# A minibinder for a release factor methyltransferase

The target was peptide chain release factor N(5)-glutamine methyltransferase from Burkholderiales, possibly a single domain of it: MTLLKDLLADPGLPRLEARMLAEHVLGRSRAWLLAHDTDPVEPAHEAAWRQLAARRLAGEPMAYLLGGREFMGHWYALTPDVLIPRPDTELLVETALHWLQGRAAPRVLDLGTGSGAIAVSVALGCPQAEVTATDLSAAALAVAEGNAQRLGARGFEPRGALTDENDGLAALARIAGGAPGRL

The starting design was a 65-residue minibinder: MSEYEFAFDEDGATALAKKKNTFYIIKLSKVEEGGEIKDVSFASEEELKDAVEAAKEELKKKKKK

Backbone model:
């Protein structure tokens, strides 16, 4: 019978990463894990943890294993269908927000939005902006849509290649931000 | 032809461009030719391709040093 402390102290991973994976798999806080460290781990949870640990040892980034990362002070969900936002990209968001200061209803177009990290961050920092985000990948647009809705990004609209053009291209439904007070 | 103002990340993989009250965020590594840029609600295919090509030209100038 594997105990939770056995996963937390696994010699194959840095202790921080072993704990972060356990928090993710069990859906529990660090404090909960420490308080229950002598509890047996359900076989399905142990298998899930060991699968993630093996992927980490093979070099997969923690962000994909955890399903997200922080960017511009917000948690963005990520899958391998999108790139992981880089920290230096936060400087571009800051530049964009500076350019947008004082403008009434500026129009922002994100070509190749991926996770939506840049476009959604812009929409959150400039609620008056009309932000449209496109990507050739329907899977990426779904990730961006979920991030925008969860974070309440008003004025953010993901678009596939579908509008009233010659069609034949798949498109995602538009997303309205979930921010209170405007719905 | 109108003027753009640009900014790039360290690798030049992402460009910001602005022209009047329209702002572009362009993942240069993901933008492809051959009709993959389509009209969106407020920008024509021609306008989008113009912004993309302008960003590519500006990046070449920066890389020439």
């Amino acid at each position: 019978m594997t105990l939770l402390k056995d996963l937390l102290a696994d010699p194959g991973l840095p202790r921080l990463e072993a704990r972060m994976l356990a928090e993710h798999v069990l859906g529990r806080s660090r404090a909960w894990l420490l308080a229950h460290d002598t509890d047996p781990v359900e076989p399905a949870h142990e298998a899930a943890w060991r699968q993630l640990a093996a992927r980490r040892l093979a070099g997969e980034p923690m962000a994909y294993l955890l399903g997200g990362r922080e960017f511009m002070g917000h948690w963005y969900a990520l899958t391998p269908d999108v790139l992981i936002p880089r920290p230096d990209t936060e400087l571009l968001v800051e530049t964009a927000l500076h350019w947008l200061q004082g403008r009434a209803a500026p129009r922002v177009l994100d070509l190749g939005t991926g996770s939506g990290a840049i476009a959604v961050s812009v929409a959150l920092g400039c609620p008056q902006a009309e932000v449209t985000a496109t990507d050739l990948s329907a899977a990426a647009l779904a990730v961006a849509e979920g991030n925008a809705q969860r974070l309440g990004a008003r004025g953010f609209e993901p678009r596939g290649a579908l509008t009233d053009e010659n069609d034949g291209l798949a498109a995602l439904a538009r997303i309205a931000g979930g921010a209170p007070g405007r719905l | 032809m109108s003027e753009y103002e640009f900014a790039f990340d360290e690798d030049g993989a992402t460009a910001l461009a602005k022209k009047k009250n329209t702002f572009y965020i362009i993942k240069l590594s993901k933008v492809e030719e051959g009709g993959e840029i389509k009209d969106v609600s407020f920008a024509s295919e021609e306008e989008l391709k113009d912004a993309v090509e302008a960003a590519k030209e500006e990046l070449k100038k920066k890389k020439k040093k």

In the starting complex, the binder's third strand paired with the target strand running from Arg107 to Leu111. Its first two strands lay against a target helix bearing Leu92 and Trp99, and a long loop followed the third. Below, residues numbered up to 65 are the binder's, and higher numbers are the target's.

Nothing was measured in the laboratory; every structure and outcome was computed. Each mutant was compared with the parent, the best design up to that point.

## The paired strand and the target helix

The first replacement was Ile25 to Val. In the third strand, Ile25 made backbone hydrogen bonds with Leu109 and Leu111 and packed against Val108, Asp110 and Ile118. Predicted binding was judged equivalent, and the parent was kept. Valine lost only the Val108 contact, suggesting that a smaller branched hydrophobic side chain sufficed.

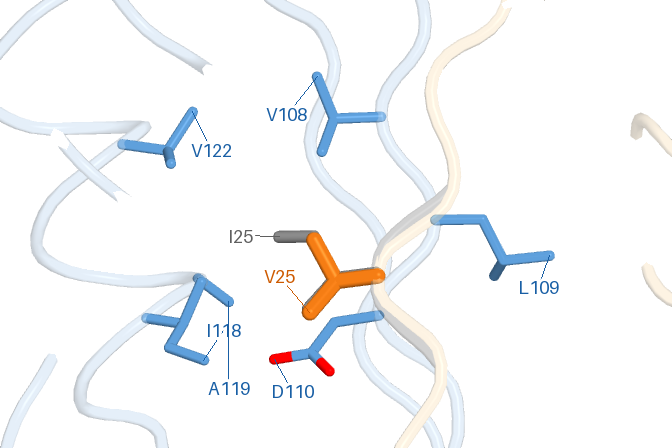
Ile25 to Val near Val108, Asp110 and Ile118, with the old side chain gray, the new one orange and target residues blue. In every panel, a dashed line is a polar contact in that particular model; the text goes by what most predictions agree on, which may be fewer bonds.

Asn21 to Asp was combined with Lys30 to Leu, both in loops. Asn21 touched Pro106 and paired with the Arg107 backbone, while Lys30 formed a salt bridge with Asp135. The binder's modelled hold was weaker. The binder shifted, and Asp21 formed a salt bridge with Arg103, which apparently did not repay the contacts lost at both positions.

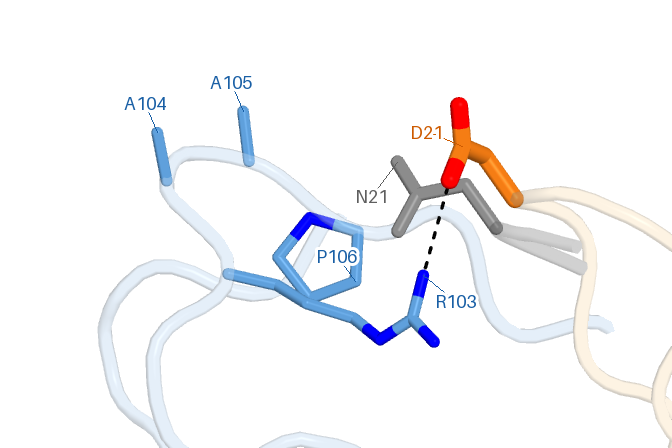
Asn21 to Asp beside target Arg103 and Pro106.

Phe23 to Ser and Ile25 to Met changed the third strand together. Phe23 lay against Trp99, Leu100, Arg103, Pro106 and Val108, and Ile25 reached Ile118. The prediction was a large loss of affinity, with no reliable binding arrangement. Removing hydrophobic bulk at 23 or strand-favoring branching at 25 could have been responsible.

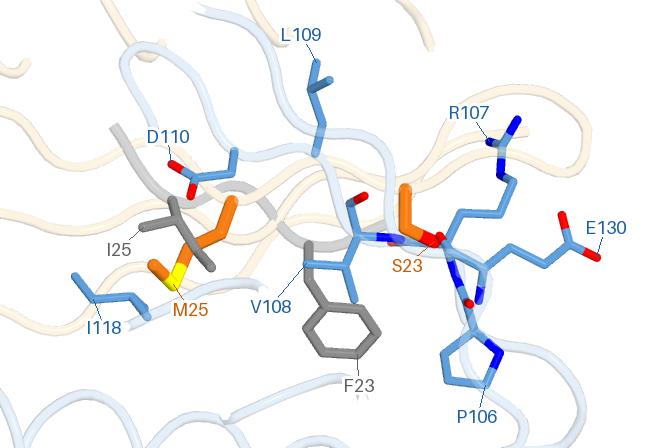
Phe23 to Ser and Ile25 to Met, overlaid on the parent's pose near target Pro106, Val108 and Ile118.

Glu5 to Lys reversed a first-strand charge that rested against Trp99. This mutant was expected to be a far inferior binder and could not be placed with confidence. Added positive charge may have been unwelcome on a face already holding Lys18 near Arg103.

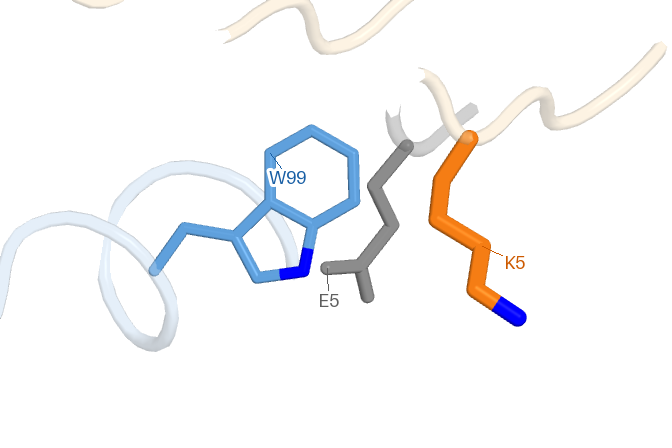
Glu5 to Lys, overlaid on the parent's pose beside target Trp99.

Phe23 to Val was paired with Ser41 to Asp. Phe23 spanned the target's helix and strand, whereas Ser41, in the long loop, only grazed Thr132 and Arg159. Computed binding was judged better, and this mutant became the parent. Val23 kept the strand pairing and the packing on Trp99 and Leu100, Asp41 formed a salt bridge with Arg159, and Glu47 gained one with Arg107. Either replacement, or both, could explain the gain.

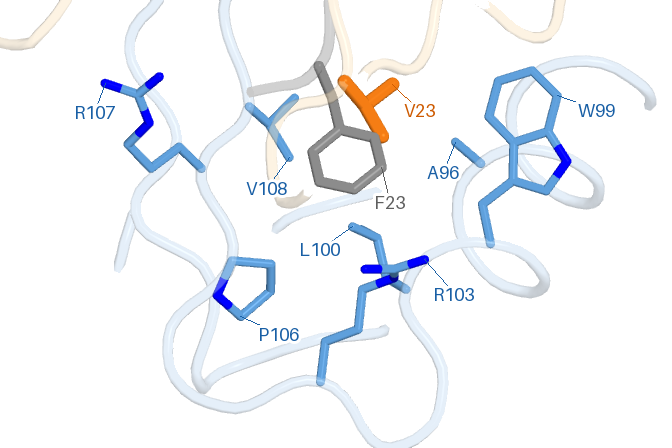
Phe23 to Val among target Trp99, Leu100 and Val108.

## The second strand and the preceding loop

Ala17 to Val enlarged a second-strand residue that scarcely reached Trp99. The predicted hold was weaker, so the parent stood. Val17 made no lasting target contact, and the binder shifted, taking Glu5 and Ala7 off Trp99. The extra bulk may have disturbed the binder's own packing.

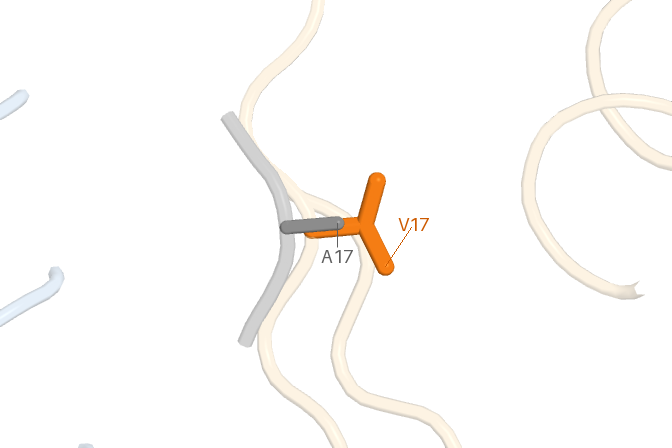
Ala17 to Val, with no target residue near enough to show.

Glu10 to Gln came with Leu16 to Met. The loop residue Glu10 hydrogen-bonded to Asp88 through its backbone despite their like charges, and the strand residue Leu16 packed on Leu92, Thr95, Ala96 and Trp99. A loss of affinity was predicted. Both new residues kept those partners, but the binder moved and Phe42 lost Arg107, Leu109 and Thr132. The local contacts did not explain why.

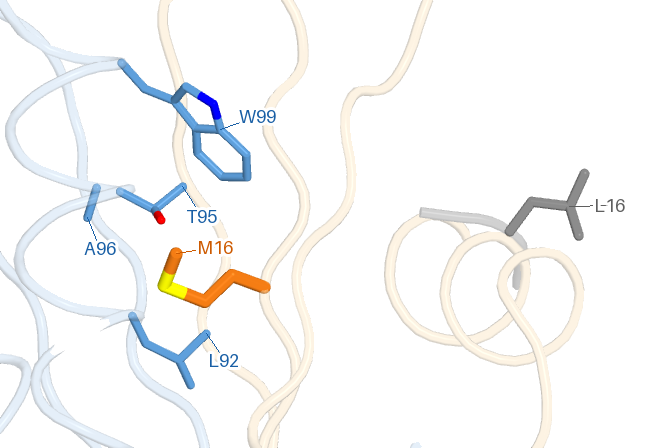
Leu16 to Met near target Leu92, Thr95, Ala96 and Trp99, with the parent overlaid on the new pose.

Ala17 to Glu put a charge at the position that brushed Trp99. The modelled mutant was a far inferior binder. It bound in a different arrangement, with Glu17 making no stable target contact. As with valine, an indirect effect on the binder's fold seemed likely.

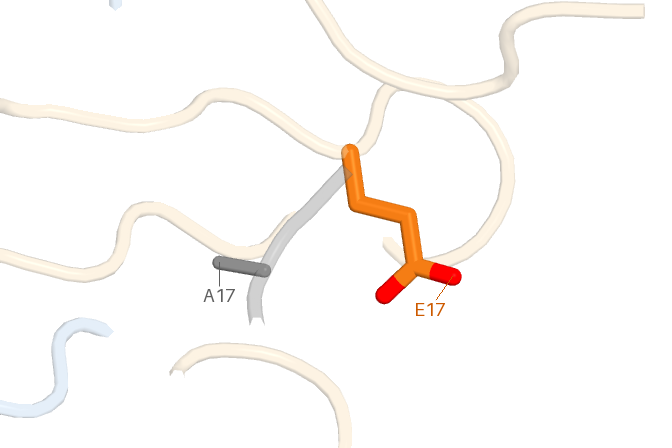
Ala17 to Glu, with the parent overlaid on the new pose and no target residue near enough to show.

## The long loop and its partners across the interface

Ile37 to Phe altered a loop residue with no consistent target contact. Predicted binding was judged better, and the replacement was carried forward. Phe37 packed on Leu111, probably because its longer, flat side chain reached hydrophobic surface that isoleucine had missed.

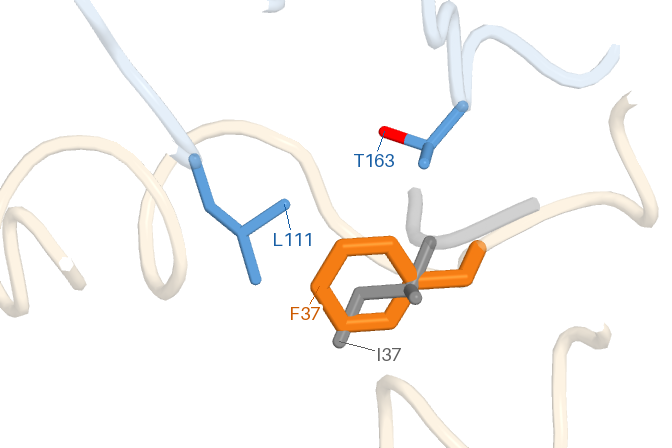
Ile37 to Phe near target Leu111 and Thr163.

Phe37 to Leu was tested with Ala43 to Leu. Phe37 rested on Leu111, while Ala43, further along the loop, lightly touched Arg107 and Leu109. The computed hold was weaker, and the parent was retained. Leu37 still met Leu111 and Leu43 packed on Leu109, but the binder shifted and Thr22 lost its hydrogen bond to Arg107. Loss of the ring or crowding at 43 may have been the cause.

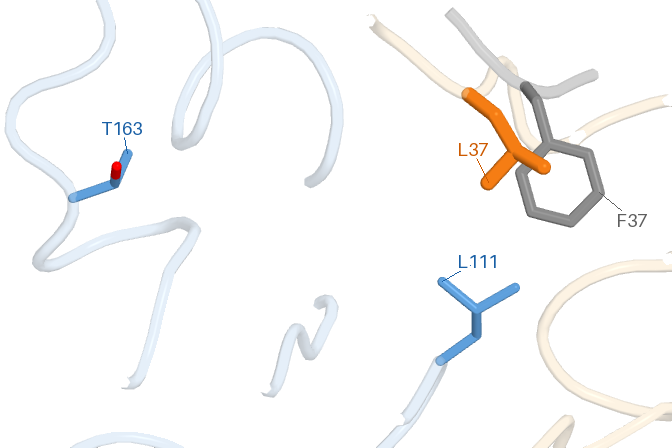
Phe37 to Leu near target Leu111 and Thr163.

Gly34 to Asn added a side chain at a loop position that did not engage the target. The prediction was a loss of affinity. The binder shifted, and Asn34 only skimmed Arg174 and Ala176. The loop may have needed glycine's backbone freedom.

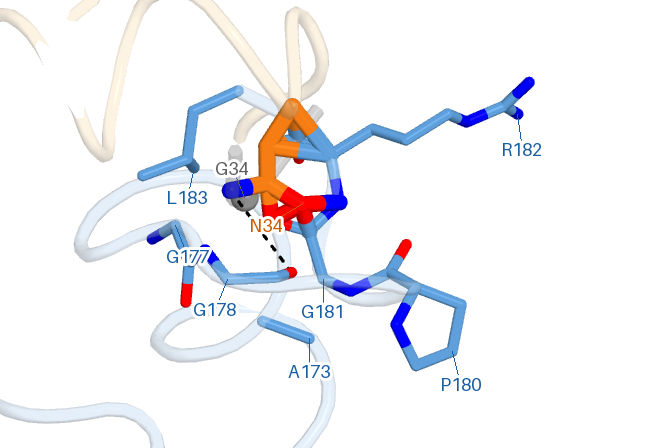
Gly34 to Asn near target Ala173, Gly177 and Gly178.

Glu5 to Val and Phe37 to Tyr changed residues packed on Trp99 and Leu111, respectively. This mutant was expected to be an inferior binder. Val5 stayed on Trp99, but Tyr37 hardly reached Leu111, and Phe42 lost its backbone bond to Arg107. A hydroxyl may have suited the hydrophobic patch poorly, although losing the charge at 5 could also have mattered.

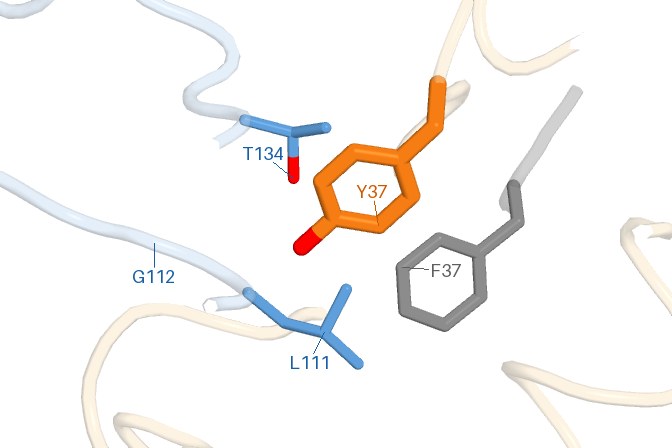
Phe37 to Tyr near target Leu111, Gly112 and Thr134, with the parent overlaid on the new pose.

Ala17 to Ile accompanied Phe42 to Tyr. Ala17 grazed Trp99, while Phe42, in the long loop, packed on Leu109, Thr132 and Arg159 and bonded to Arg107 through its backbone. Modelled binding was judged far worse. The binder shifted, and neither new residue stayed in touch with the target. Earlier replacements of Ala17 had been unfavorable alone, so tyrosine's share was uncertain.

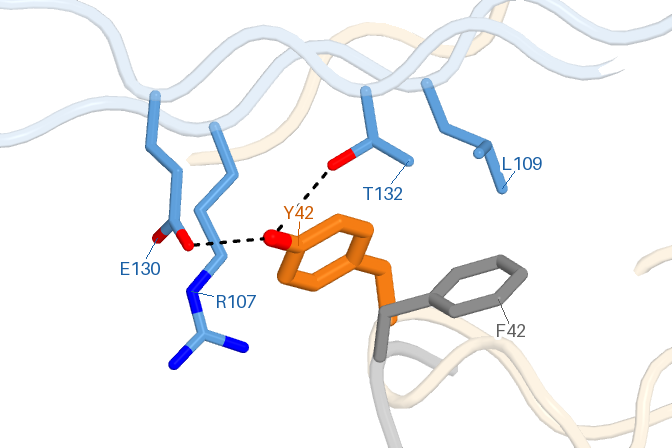
Phe42 to Tyr near target Arg107, Leu109 and Thr132, with the parent overlaid on the new pose.

## The third strand and the loop beyond it

Ile25 to Asn made polar the side chain lying against Val108, Asp110 and Ile118. The predicted hold was weaker. Asn25 kept the strand pairing and added a hydrogen bond to Asp110, but left Val108. Since valine had lost that contact without penalty, the likelier cost was an amide beside hydrophobic Ile118.

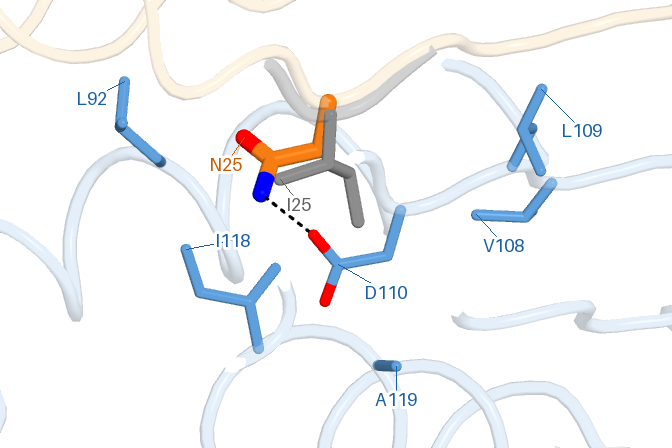
Ile25 to Asn among target Val108, Asp110 and Ile118.

Thr22 to Gln lengthened a third-strand residue that hydrogen-bonded to Arg107 and packed on it and Leu109. A loss of affinity was computed. Gln22 made only glancing contact with Arg107, and the binder's Glu47 lost its salt bridge there. The short threonine had probably helped to position that arginine.

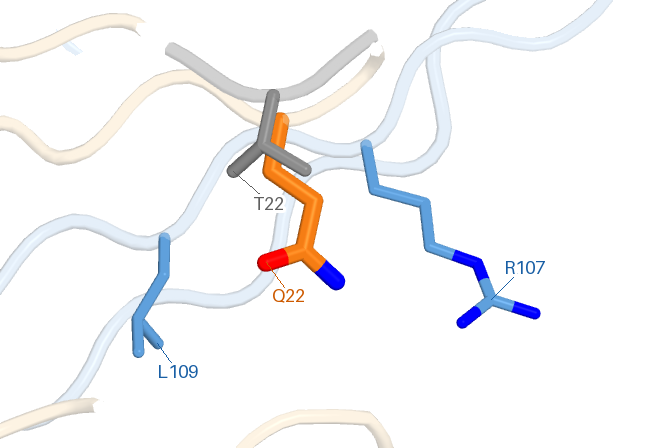
Thr22 to Gln beside target Arg107 and Leu109.

Glu36 to Gln neutralized a loop residue that had no persistent target contact in the parent. The mutant was predicted to be an equivalent binder and was not adopted. Gln36 merely brushed Leu169, so the charge here appeared to matter little.

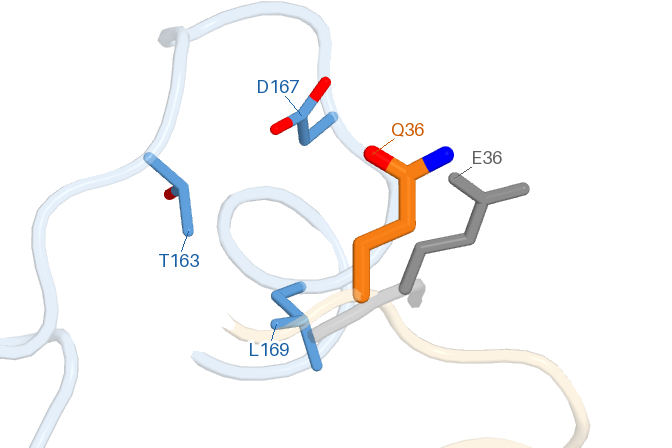
Glu36 to Gln near target Thr163, Asp167 and Leu169.

Phe42 to Ser removed the ring that covered Leu109, Thr132 and Arg159. Predicted binding was judged far worse. Ser42 lost hold of the target, and the binder shifted, changing even its contacts with the target helix. The ring had probably anchored the loop.

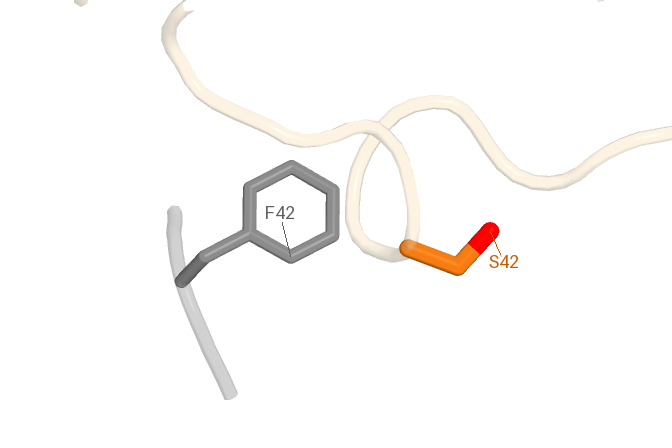
Phe42 to Ser, with the parent overlaid on the new pose and no target residue near enough to show.

Gly35 to Gln, in the long loop, was combined with Lys56 to Arg, in the binder's helix. Neither original residue made steady contact with the target. The modelled hold was stronger, and both replacements were kept. Gln35 hydrogen-bonded to the Thr163 backbone and Phe37 gained packing on Leu162, while Arg56 remained out of contact. This pointed toward Gln35, though neither replacement was tested alone.

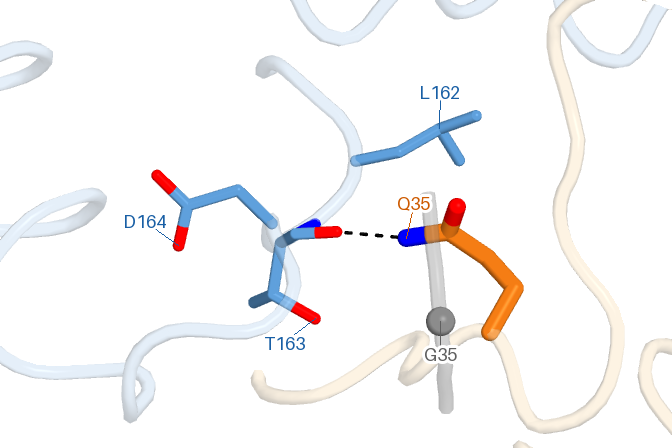
Gly35 to Gln beside target Leu162, Thr163 and Asp164.

## What the target favored

That mutant was the best design overall, predicted to bind far better than the start and with a confidently modelled interface. It carried Phe23 to Val, Gly35 to Gln, Ile37 to Phe, Ser41 to Asp and Lys56 to Arg.

Its sequence was: MSEYEFAFDEDGATALAKKKNTVYIIKLSKVEEGQEFKDVDFASEEELKDAVEAAREELKKKKKK

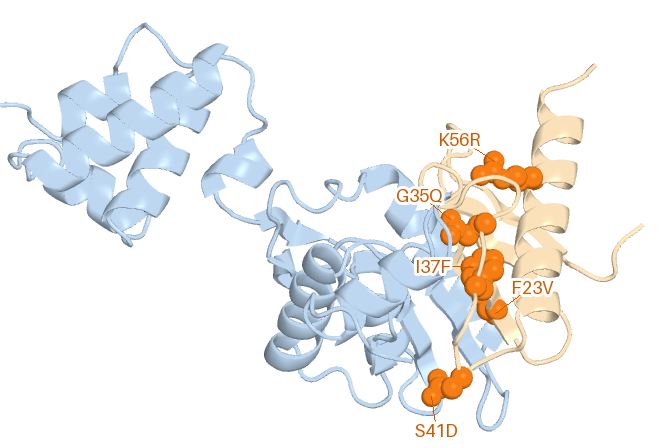
The final complex, with the target pale blue, the binder pale orange and side chains that differ from the start as orange spheres.

The predictions favored a binder strand paired with target Arg107 to Leu111, carrying threonine at 22 for Arg107 and branched hydrophobic residues at 23 and 25 for Trp99, Leu100 and Ile118. Glu5 and Leu16 remained against the target helix. In the long loop, phenylalanine was preferred at 37, on Leu111 and Leu162, and at 42, on Leu109 and Thr132. Asp41 facing Arg159 and Gln35 facing Thr163 added polar contacts, though each was supported only as part of a pair of replacements.

The predictions argued against lysine at 5, larger residues in place of Ala17 or Gly34, a long side chain at 22, and polar replacements at 25 or 42. A new hydrogen bond or salt bridge was not enough when it came at the expense of existing packing.